A binder for this site on a bacterial phage associated protein has to satisfy several kinds of chemistry at once. A strand offers backbone groups for hydrogen bonding, the helices nearby expose leucines and a phenylalanine, and acidic side chains lie among them. The problem is to cover the nonpolar surface without leaving buried polar groups unpartnered.

The target sequence is: MENGQRNKRFPLEKRIFYLEHSGRYLMICALSDYSQNKHTVVMANFIYPDEKTDWRNLDDLFNELVLEELQASFMDWYPTVEEAINRHLEDFS

The starting binder is a nanobody: QVQLVESGGGLVQAGGSLRLSCAASGSLLSSLNMGWYRQAPGKQRELVAAITGGGRTDYADSVKGRFTLSRDNAKNTVYLQMNSLKPEDTAVYYCNVGRFRNYWGQGTQVTVSS

The predicted pose of the binder on its target:
């Protein structure tokens, strides 16, 4: 039952994924809740290597959206992070 | 927390112009990509135009040269200038910030008569 002990101590994880396409990256910011085995995409943003990115502002927004979700749940959650990402890509492709 | 208000739609003759606005509140707009999407009856929603925090724009082929997307970070607002409108541009237009999937408002109707 090691997963149960891990979920008790560290149930929430912020995760960032990069999807490369045609010289740009889609930065996908996700939240995993291991205590409930559910996952969501919190936000996503294209990153262009030849464009200055305000990384601090993006991180601040990611944190604020996580806090809003924890205070008053409003996001759609999925059984795996892969499904959450796939649904996001379907909604915005 | 993020709230978006679309406006500027209406009825216009073919060849005419409209300017859509998307005003955001509650979050800093300056770092997020913004996109305008449209959906005609019976069709899938499609990306029309996108703008990055740094001002880089990208357009669907069907609107290149006719539509111009811009942003005013001081007002947390993006604008879509639509010129040389065609009947096939008729749709509900939605804006979205940060590709936040749970924020599709009611949109703004654009109707182009022939």
């Amino acid at each position: 039952m090691e997963n149960g002990q891990r979920n008790k101590r560290f149930p929430l994880e912020k995760r960032i994924f990069y999807l490369e396409h045609s010289g740009r990256y889609l930065m996908i910011c996700a939240l995993s809740d291991y205590s409930q085995n559910k996952h969501t995409v919190v936000m996503a943003n294209f990153i262009y290597p030849d464009e200055k990115t305000d990384w601090r502002n993006l991180d601040d927004l990611f944190n604020e959206l996580v806090l809003e979700e924890l205070q008053a749940s409003f996001m759609d959650w999925y059984p795996t992070v892969e499904e959450a990402i796939n649904r996001h890509l379907e909604d915005f492709s | 927390q993020v709230q978006l208000v679309e406006s500027g739609g209406g009825l216009v003759q073919a060849g005419g112009s409209l300017r859509l606005s998307c005003a955001a509140s509650g979050s800093l707009l300056s770092s997020l990509n913004m996109g305008w999407y449209r959906q005609a009856p019976g069709k899938q929603r499609e990306l029309v135009a996108a703008i990055t925090g740094g001002g880089r724009t990208d357009y669907a082929d069907s609107v290149k040269g006719r539509f111009t997307l811009s942003r005013d970070n001081a007002k947390n607002t993006v604008y879509l200038q639509m010129n040389s409108l065609k009947p096939e541009d008729t749709a509900v237009y939605y804006c979205n910030v940060g590709r936040f999937r749970n924020y599709w408002g009611q949109g703004t109707q654009v109707t182009v008569s022939s």

All structures and effects on binding described here come from computation, and none is measured. Residues are numbered sequentially along each chain, without an antibody numbering scheme. Target residues are always labelled as such, and all others belong to the binder.

At the start, CDR1 lies against target Asn45, Asn57 and Leu61, while CDR2 meets the target loop bearing Tyr48, Asp50 and Glu51. CDR3 pairs its backbone with target Ala44 and, with the framework, surrounds target Phe92. This nanobody is the first working design, the one that receives edits until a better design replaces it.

The edit N33K makes the nanobody less likely to bind, by the model. Asn33 packs against target Asn45 and Phe46 and hydrogen bonds to both. The variant cannot be placed reliably, but a long, charged lysine plausibly fits poorly so close to the strand.

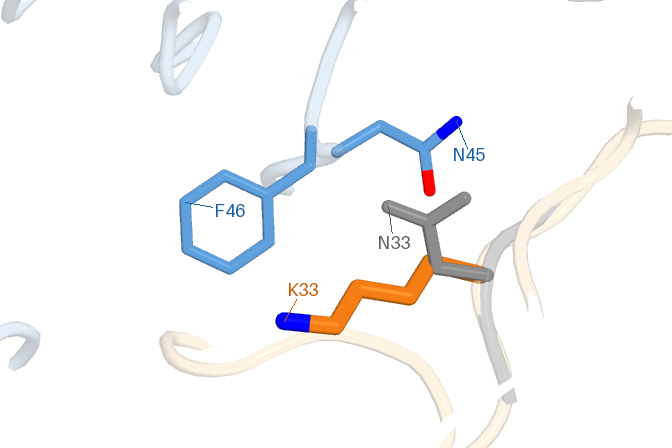
N33K overlaid on the earlier pose beside target Asn45 and Phe46, with the old side chain gray, the new one orange and the target's residues blue. Dashes in these pictures mark polar contacts in a single prediction; only those that persist from model to model count as bonds in the text.

S31A/G53N also lowers the predicted chance of binding. Ser31 hydrogen bonds to target Asn57, whereas Gly53 has no lasting contact. Losing the serine hydroxyl is one possible cost, although the new pose is uncertain and the two edits cannot be separated.

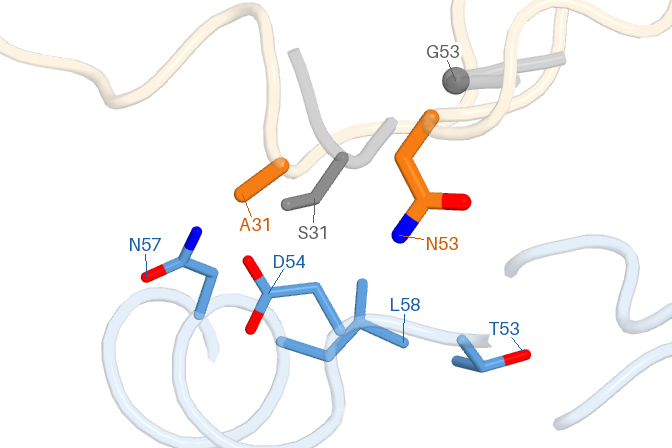
S31A/G53N with target Thr53, Asp54, Asn57 and Leu58.

With L32H/T52K, the model again finds binding less likely. Leu32 rests on target Leu61, and Thr52 touches target Tyr48 while hydrogen bonding to target Glu51. Lysine might seem a natural partner for that glutamate, but opposite charges also need suitable geometry, and no dependable pose emerges to show such a pairing.

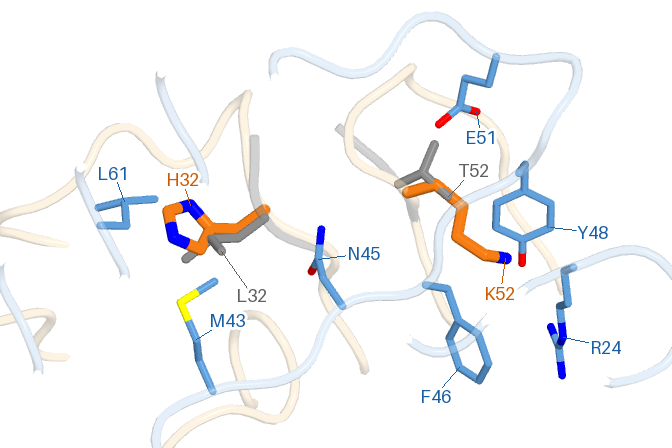
L32H/T52K overlaid on the earlier pose, near target Asn45, Tyr48, Glu51 and Leu61.

The design carrying L32G/G53L/G54Y is predicted to be less likely to bind. It removes the side chain that meets target Leu61 and adds bulk at two CDR2 glycines, of which only Gly54 even grazes the target, at Glu51. Glycine permits turns that other residues resist, so loop strain is conceivable, but the modelled complex is too uncertain to tell.

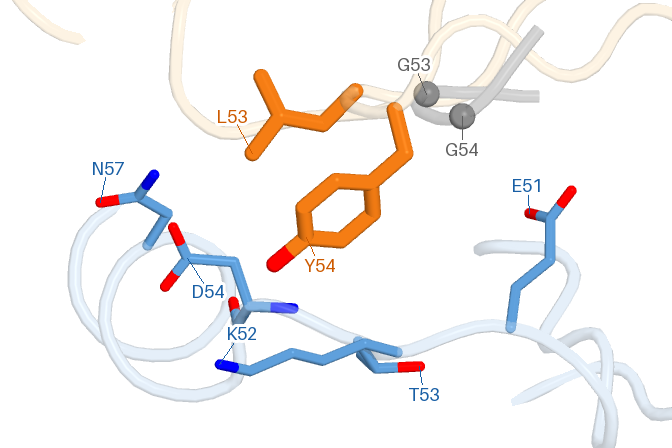
G53L and G54Y beside target Glu51, Lys52, Thr53, Asp54 and Asn57.

R56M, made alone, reduces the modelled likelihood of binding. Arg56 lies against target Tyr48 and forms salt bridges with target Asp50 and Glu51. Methionine keeps a long, flexible chain but has no charge, so even without a trustworthy pose the result suggests that this acidic loop prefers a cation here.

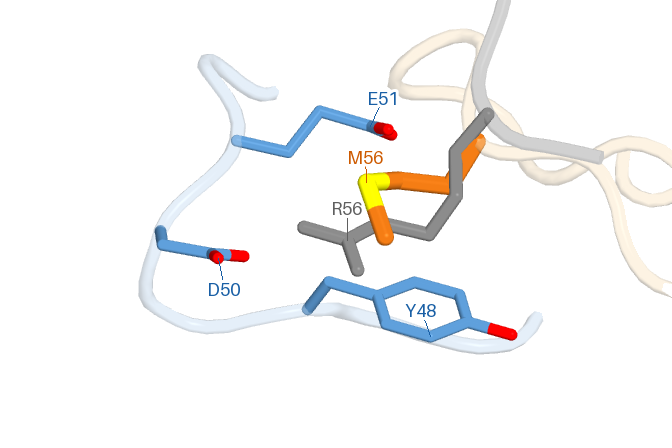
R56M overlaid on the earlier pose, with target Tyr48, Asp50 and Glu51.

L28F/N96Q leaves binding less likely in the model, and the starting nanobody remains the working design. Leu28 only brushes target Asn57 and Leu61, while Asn96 sits against target Phe92. Both replacements are larger, but their positions are unresolved and the contacts do not explain the loss.

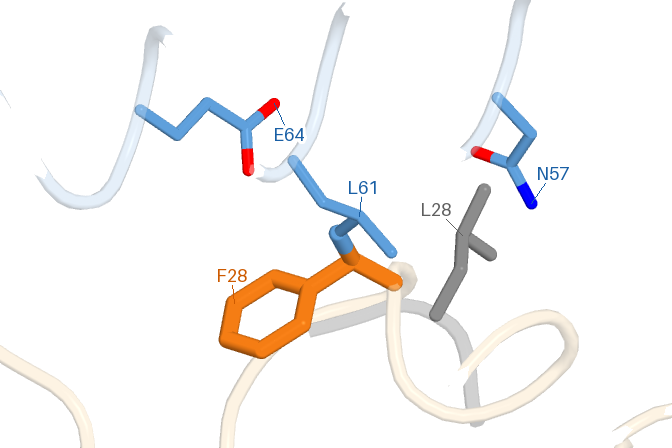
L28F with target Asn57, Leu61 and Glu64.

L32A/F100L makes binding more likely, by the model. Phe100 hardly reaches target Val42 and Phe92, whereas Leu100 settles against target Met43 and Leu65, nonpolar partners suited to a branched aliphatic chain. Ala32 keeps only a light touch on target Leu61, but Leu28 now meets target Asp60 and Glu64, and the Ser31 backbone gains a hydrogen bond to target Asn57. Arg99 loses its bond to the backbone of target Phe92. The smaller side chains may together let the loops seat better, and both edits enter the working design.

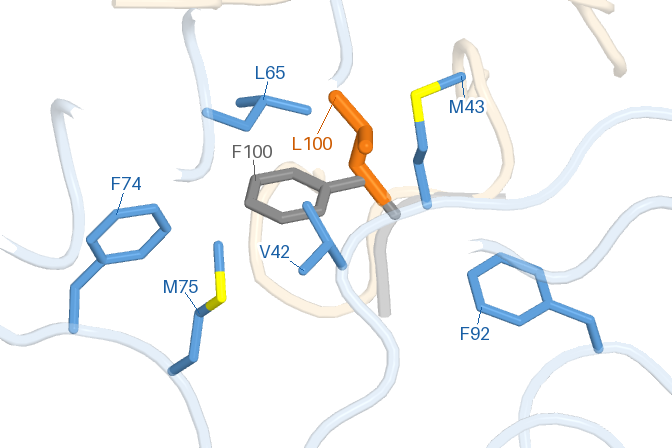
F100L among target Val42, Met43, Leu65, Phe74, Met75 and Phe92.

After R99S/L100P, predicted binding is far less likely. Arg99 spans target Leu26, Ala44 and Phe92 and hydrogen bonds to target His88, and serine is too short to cover the same surface. Proline replaces the leucine packing and restricts the backbone near its pairing with the target strand. Either change could contribute, and the model settles on no clear arrangement.

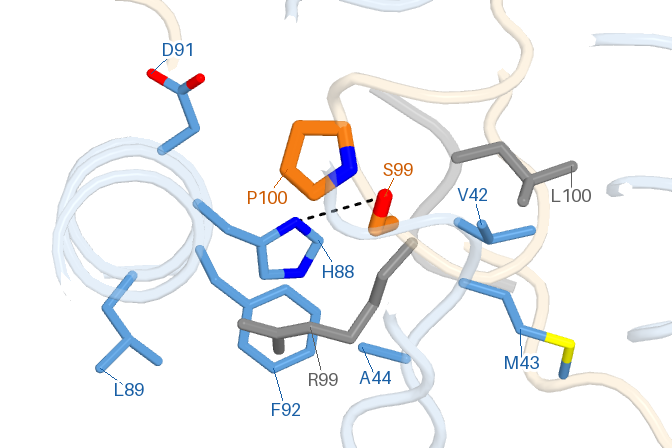
R99S/L100P near target Val42, Met43, Ala44, His88 and Phe92.

The model also rates R99I/Y103T far less likely to bind. Besides replacing Arg99, this design removes Tyr103, which lies on target Leu65 and Phe74 and hydrogen bonds to target Glu68. Both new residues branch close to the backbone and may lack the necessary reach, though their contacts cannot be assigned.

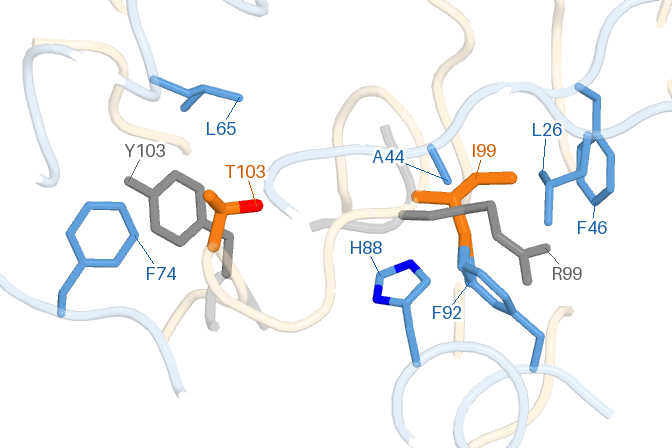
R99I/Y103T near target Leu26, Ala44, Leu65, Phe74 and Phe92.

L28N/S31R brings a large fall in the computed likelihood of binding. In the working design, Leu28 and Ser31 follow the target helix from Asn57 to Glu64. Asparagine gives up nonpolar surface, and arginine may crowd the spot where serine hydrogen bonds, but there is no reliable structure to check either idea.

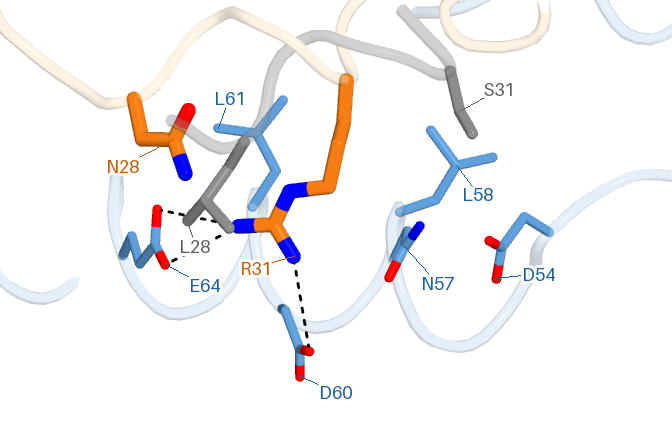
L28N/S31R with target Asp54, Asn57, Leu58, Asp60, Leu61 and Glu64.

N33Y on its own makes the design far less likely to bind, according to the model. Asn33 still holds target Asn45 and Phe46 in the working design, and the tyrosine variant finds no convincing placement. Taken with the lysine result, this suggests that position 33 has little room for a large side chain.

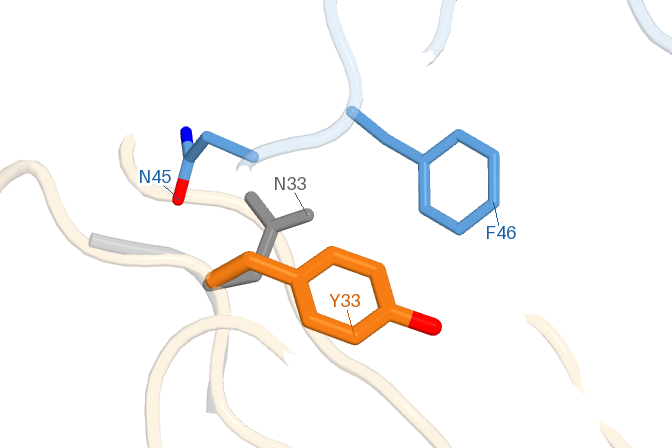
N33Y overlaid on the earlier pose, beside target Asn45 and Phe46.

For G98N/R99S, the prediction is that binding becomes less likely. Asn98 preserves the backbone bond from Gly98 to target Ala44 and adds a hydrogen bond to target Asn45. Ser99 still meets target His88 and Phe92 but gives up target Leu26 and Ala44. CDR1 also loosens, as Leu29 leaves target Leu61, and Ser30 and Ser31 lose bonds to target Asn57 and Asn45, respectively. The added hydrogen bond apparently cannot repay these losses.

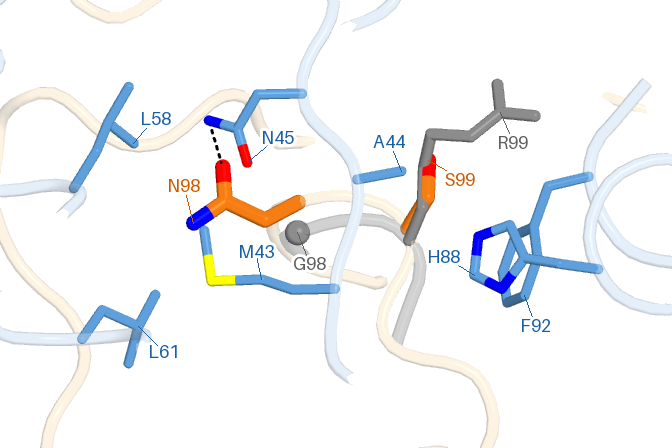
G98N/R99S near target Met43, Ala44, Asn45, His88 and Phe92.

L28N/S31L/G98I is far less likely to bind, by the model. It strips the Leu28 packing and the Ser31 hydroxyl from the target helix and puts a bulky branch where Gly98 pairs with target Ala44. With the resulting pose in doubt, no single edit can take the blame.

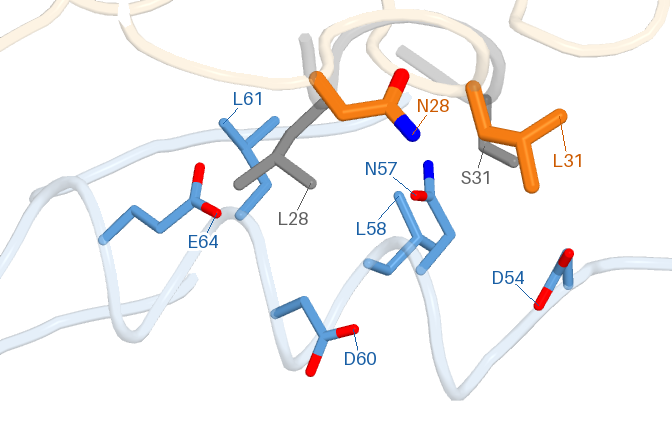
L28N and S31L with target Asp54, Asn57, Leu58, Asp60, Leu61 and Glu64.

S30G/G98A/N102W raises the predicted likelihood of binding. Asn102 offers a hydrogen bond to the backbone of target Phe74, whereas Trp102 spreads its ring over target Val42, Phe74 and Met75. Ala98 keeps the backbone pairing and adds a methyl group against target Met43. Gly30 loses the serine's bond to target Asn57, and contacts also lapse between Ser31 and target Asn45 and between Tyr103 and target Leu65. The added nonpolar burial probably outweighs these costs, and all three edits pass into the working design.

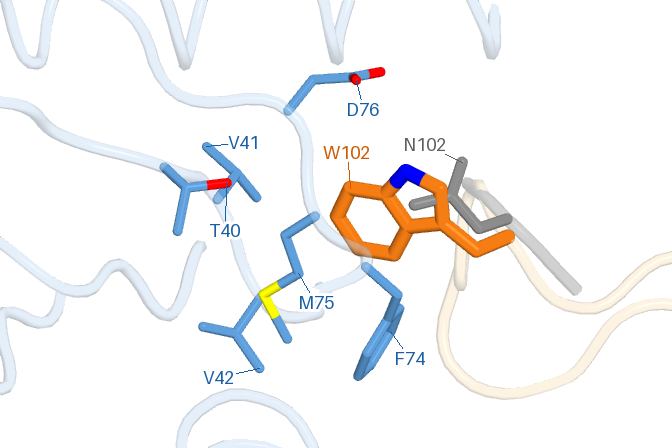
N102W with target Thr40, Val41, Val42, Phe74, Met75 and Asp76.

The reversal G30S makes modelled binding more likely still, and it is kept. Where glycine only skims target Asn57, serine hydrogen bonds to it, and the Ser31 backbone recovers its bond to target Asn45. The preceding gain therefore seems to come from G98A, N102W or both. A favorable group of edits can conceal an unfavorable member.

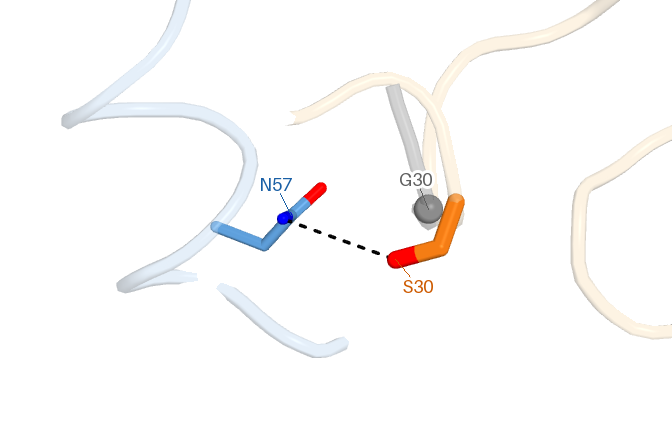
G30S beside target Asn57.

With R56Y/D58W, the nanobody is less likely to bind in the model. Tyr56 retains contact with target Tyr48 but loses the salt bridges to target Asp50 and Glu51. Trp58 scarcely meets target Arg24, the salt bridge partner of Asp58. Aromatic bulk appears to be a poor substitute for matched charges along this part of the interface.

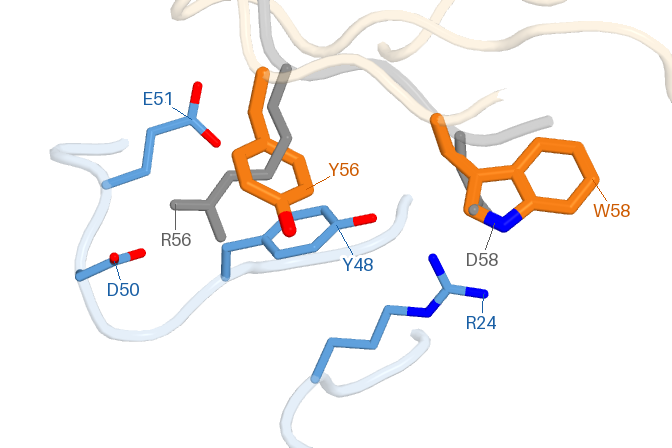
R56Y/D58W with target Arg24, Tyr48, Asp50 and Glu51.

S27Y/W102N lowers the computed chance of binding. Tyr27 engages more than serine does, lying on target Leu61 and hydrogen bonding to target Asn57. However, Leu28 loses target Asp60 and Leu61, and Ser30 loses its own bond to target Asn57. Asn102 makes only glancing contact where tryptophan packs. CDR1 seems merely to trade contacts while CDR3 uncovers a nonpolar patch.

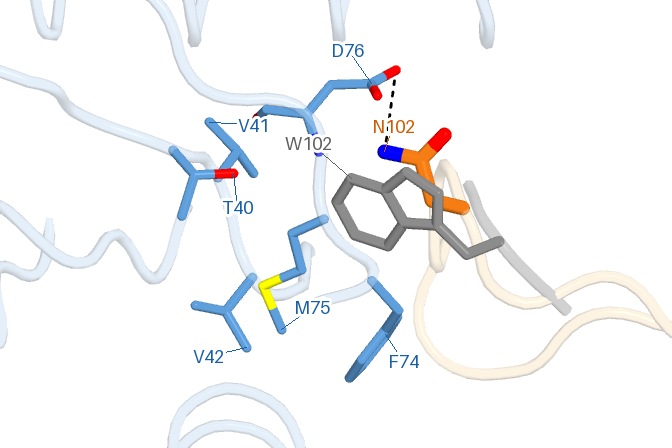
W102N with target Thr40, Val41, Val42, Phe74, Met75 and Asp76.

N33S/R99F gives a design that the model judges more likely to bind. The small Ser33 maintains the hydrogen bonding to the target strand and adds a side-chain bond to target Asn45. Phe99 covers target Leu26, Ala44 and Phe92 as arginine does, extends to target Asn45 and Phe46, and bonds to target His88 through its backbone. Ala50 also comes against target Phe46, although Ser30 lets go of target Asn57. A flat ring plausibly suits this largely nonpolar pocket, and the smaller neighbor may make room for it. The two edits join the working design together.

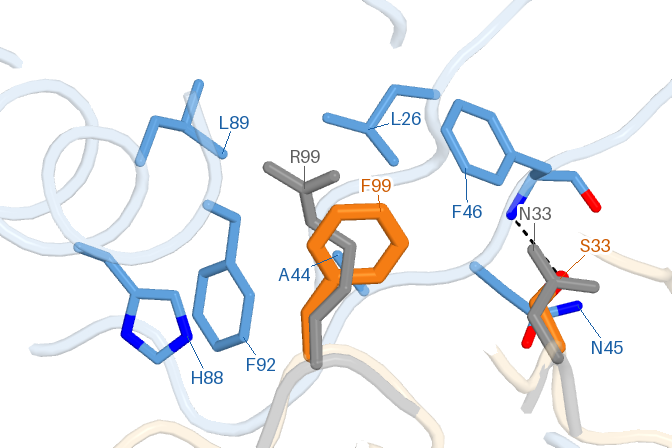
N33S/R99F near target Leu26, Ala44, Asn45, Phe46, His88 and Phe92.

S31N/R101A makes binding far less likely, by the model. Arg101 forms salt bridges with target Asp76 and Asp91 and a hydrogen bond with target Tyr78, whereas alanine retains only contact with target Phe92. Asn31 touches target Asp54 and Asn57 but lacks the hydrogen bonds that Ser31 makes to target Asn45 and Asn57. Dismantling both polar networks probably explains the size of the drop, though their shares are unknown.

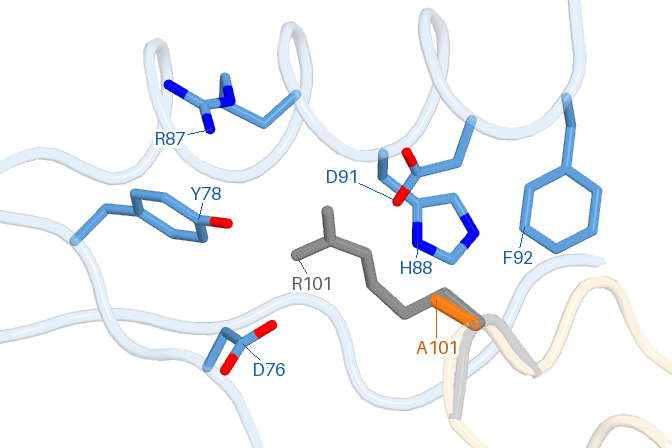
R101A with target Asp76, Tyr78, Arg87, His88, Asp91 and Phe92.

The best design overall carries L32A/N33S/G98A/R99F/F100L/N102W. The model is confident of its interface and rates it far more likely to bind than the starting nanobody.

Its sequence is: QVQLVESGGGLVQAGGSLRLSCAASGSLLSSASMGWYRQAPGKQRELVAAITGGGRTDYADSVKGRFTLSRDNAKNTVYLQMNSLKPEDTAVYYCNVAFLRWYWGQGTQVTVSS

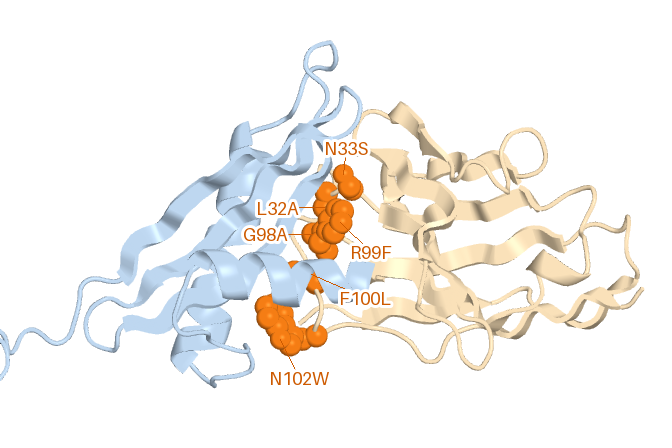
The whole final complex, with the target pale blue, the binder pale orange and the side chains that differ from the start as orange spheres.

For this target, the predictions favor a nonpolar CDR3 core built around backbone pairing with target Ala44. That means a small alanine at 98, an aromatic ring at 99 among target Leu26, Phe46 and Phe92, leucine at 100 against target Met43 and Leu65, and tryptophan at 102 over target Val42, Phe74 and Met75. In CDR1 they favor leucine at 28 and compact residues after Leu29, with alanine at 32 and serines at 30, 31 and 33 near target Asn45 and Asn57. Most of these preferences come from combined edits, so they are best read as a set.

Around that core, the predictions favor matched polar partners: Arg56 for the acidic target loop at Asp50, Asp58 for target Arg24, Arg101 for target Asp76 and Asp91, and Tyr103 for target Glu68. The changes to avoid, by the model, are large side chains at 31 or 33, serine or isoleucine at 99, and neutral replacements for the residues that form salt bridges.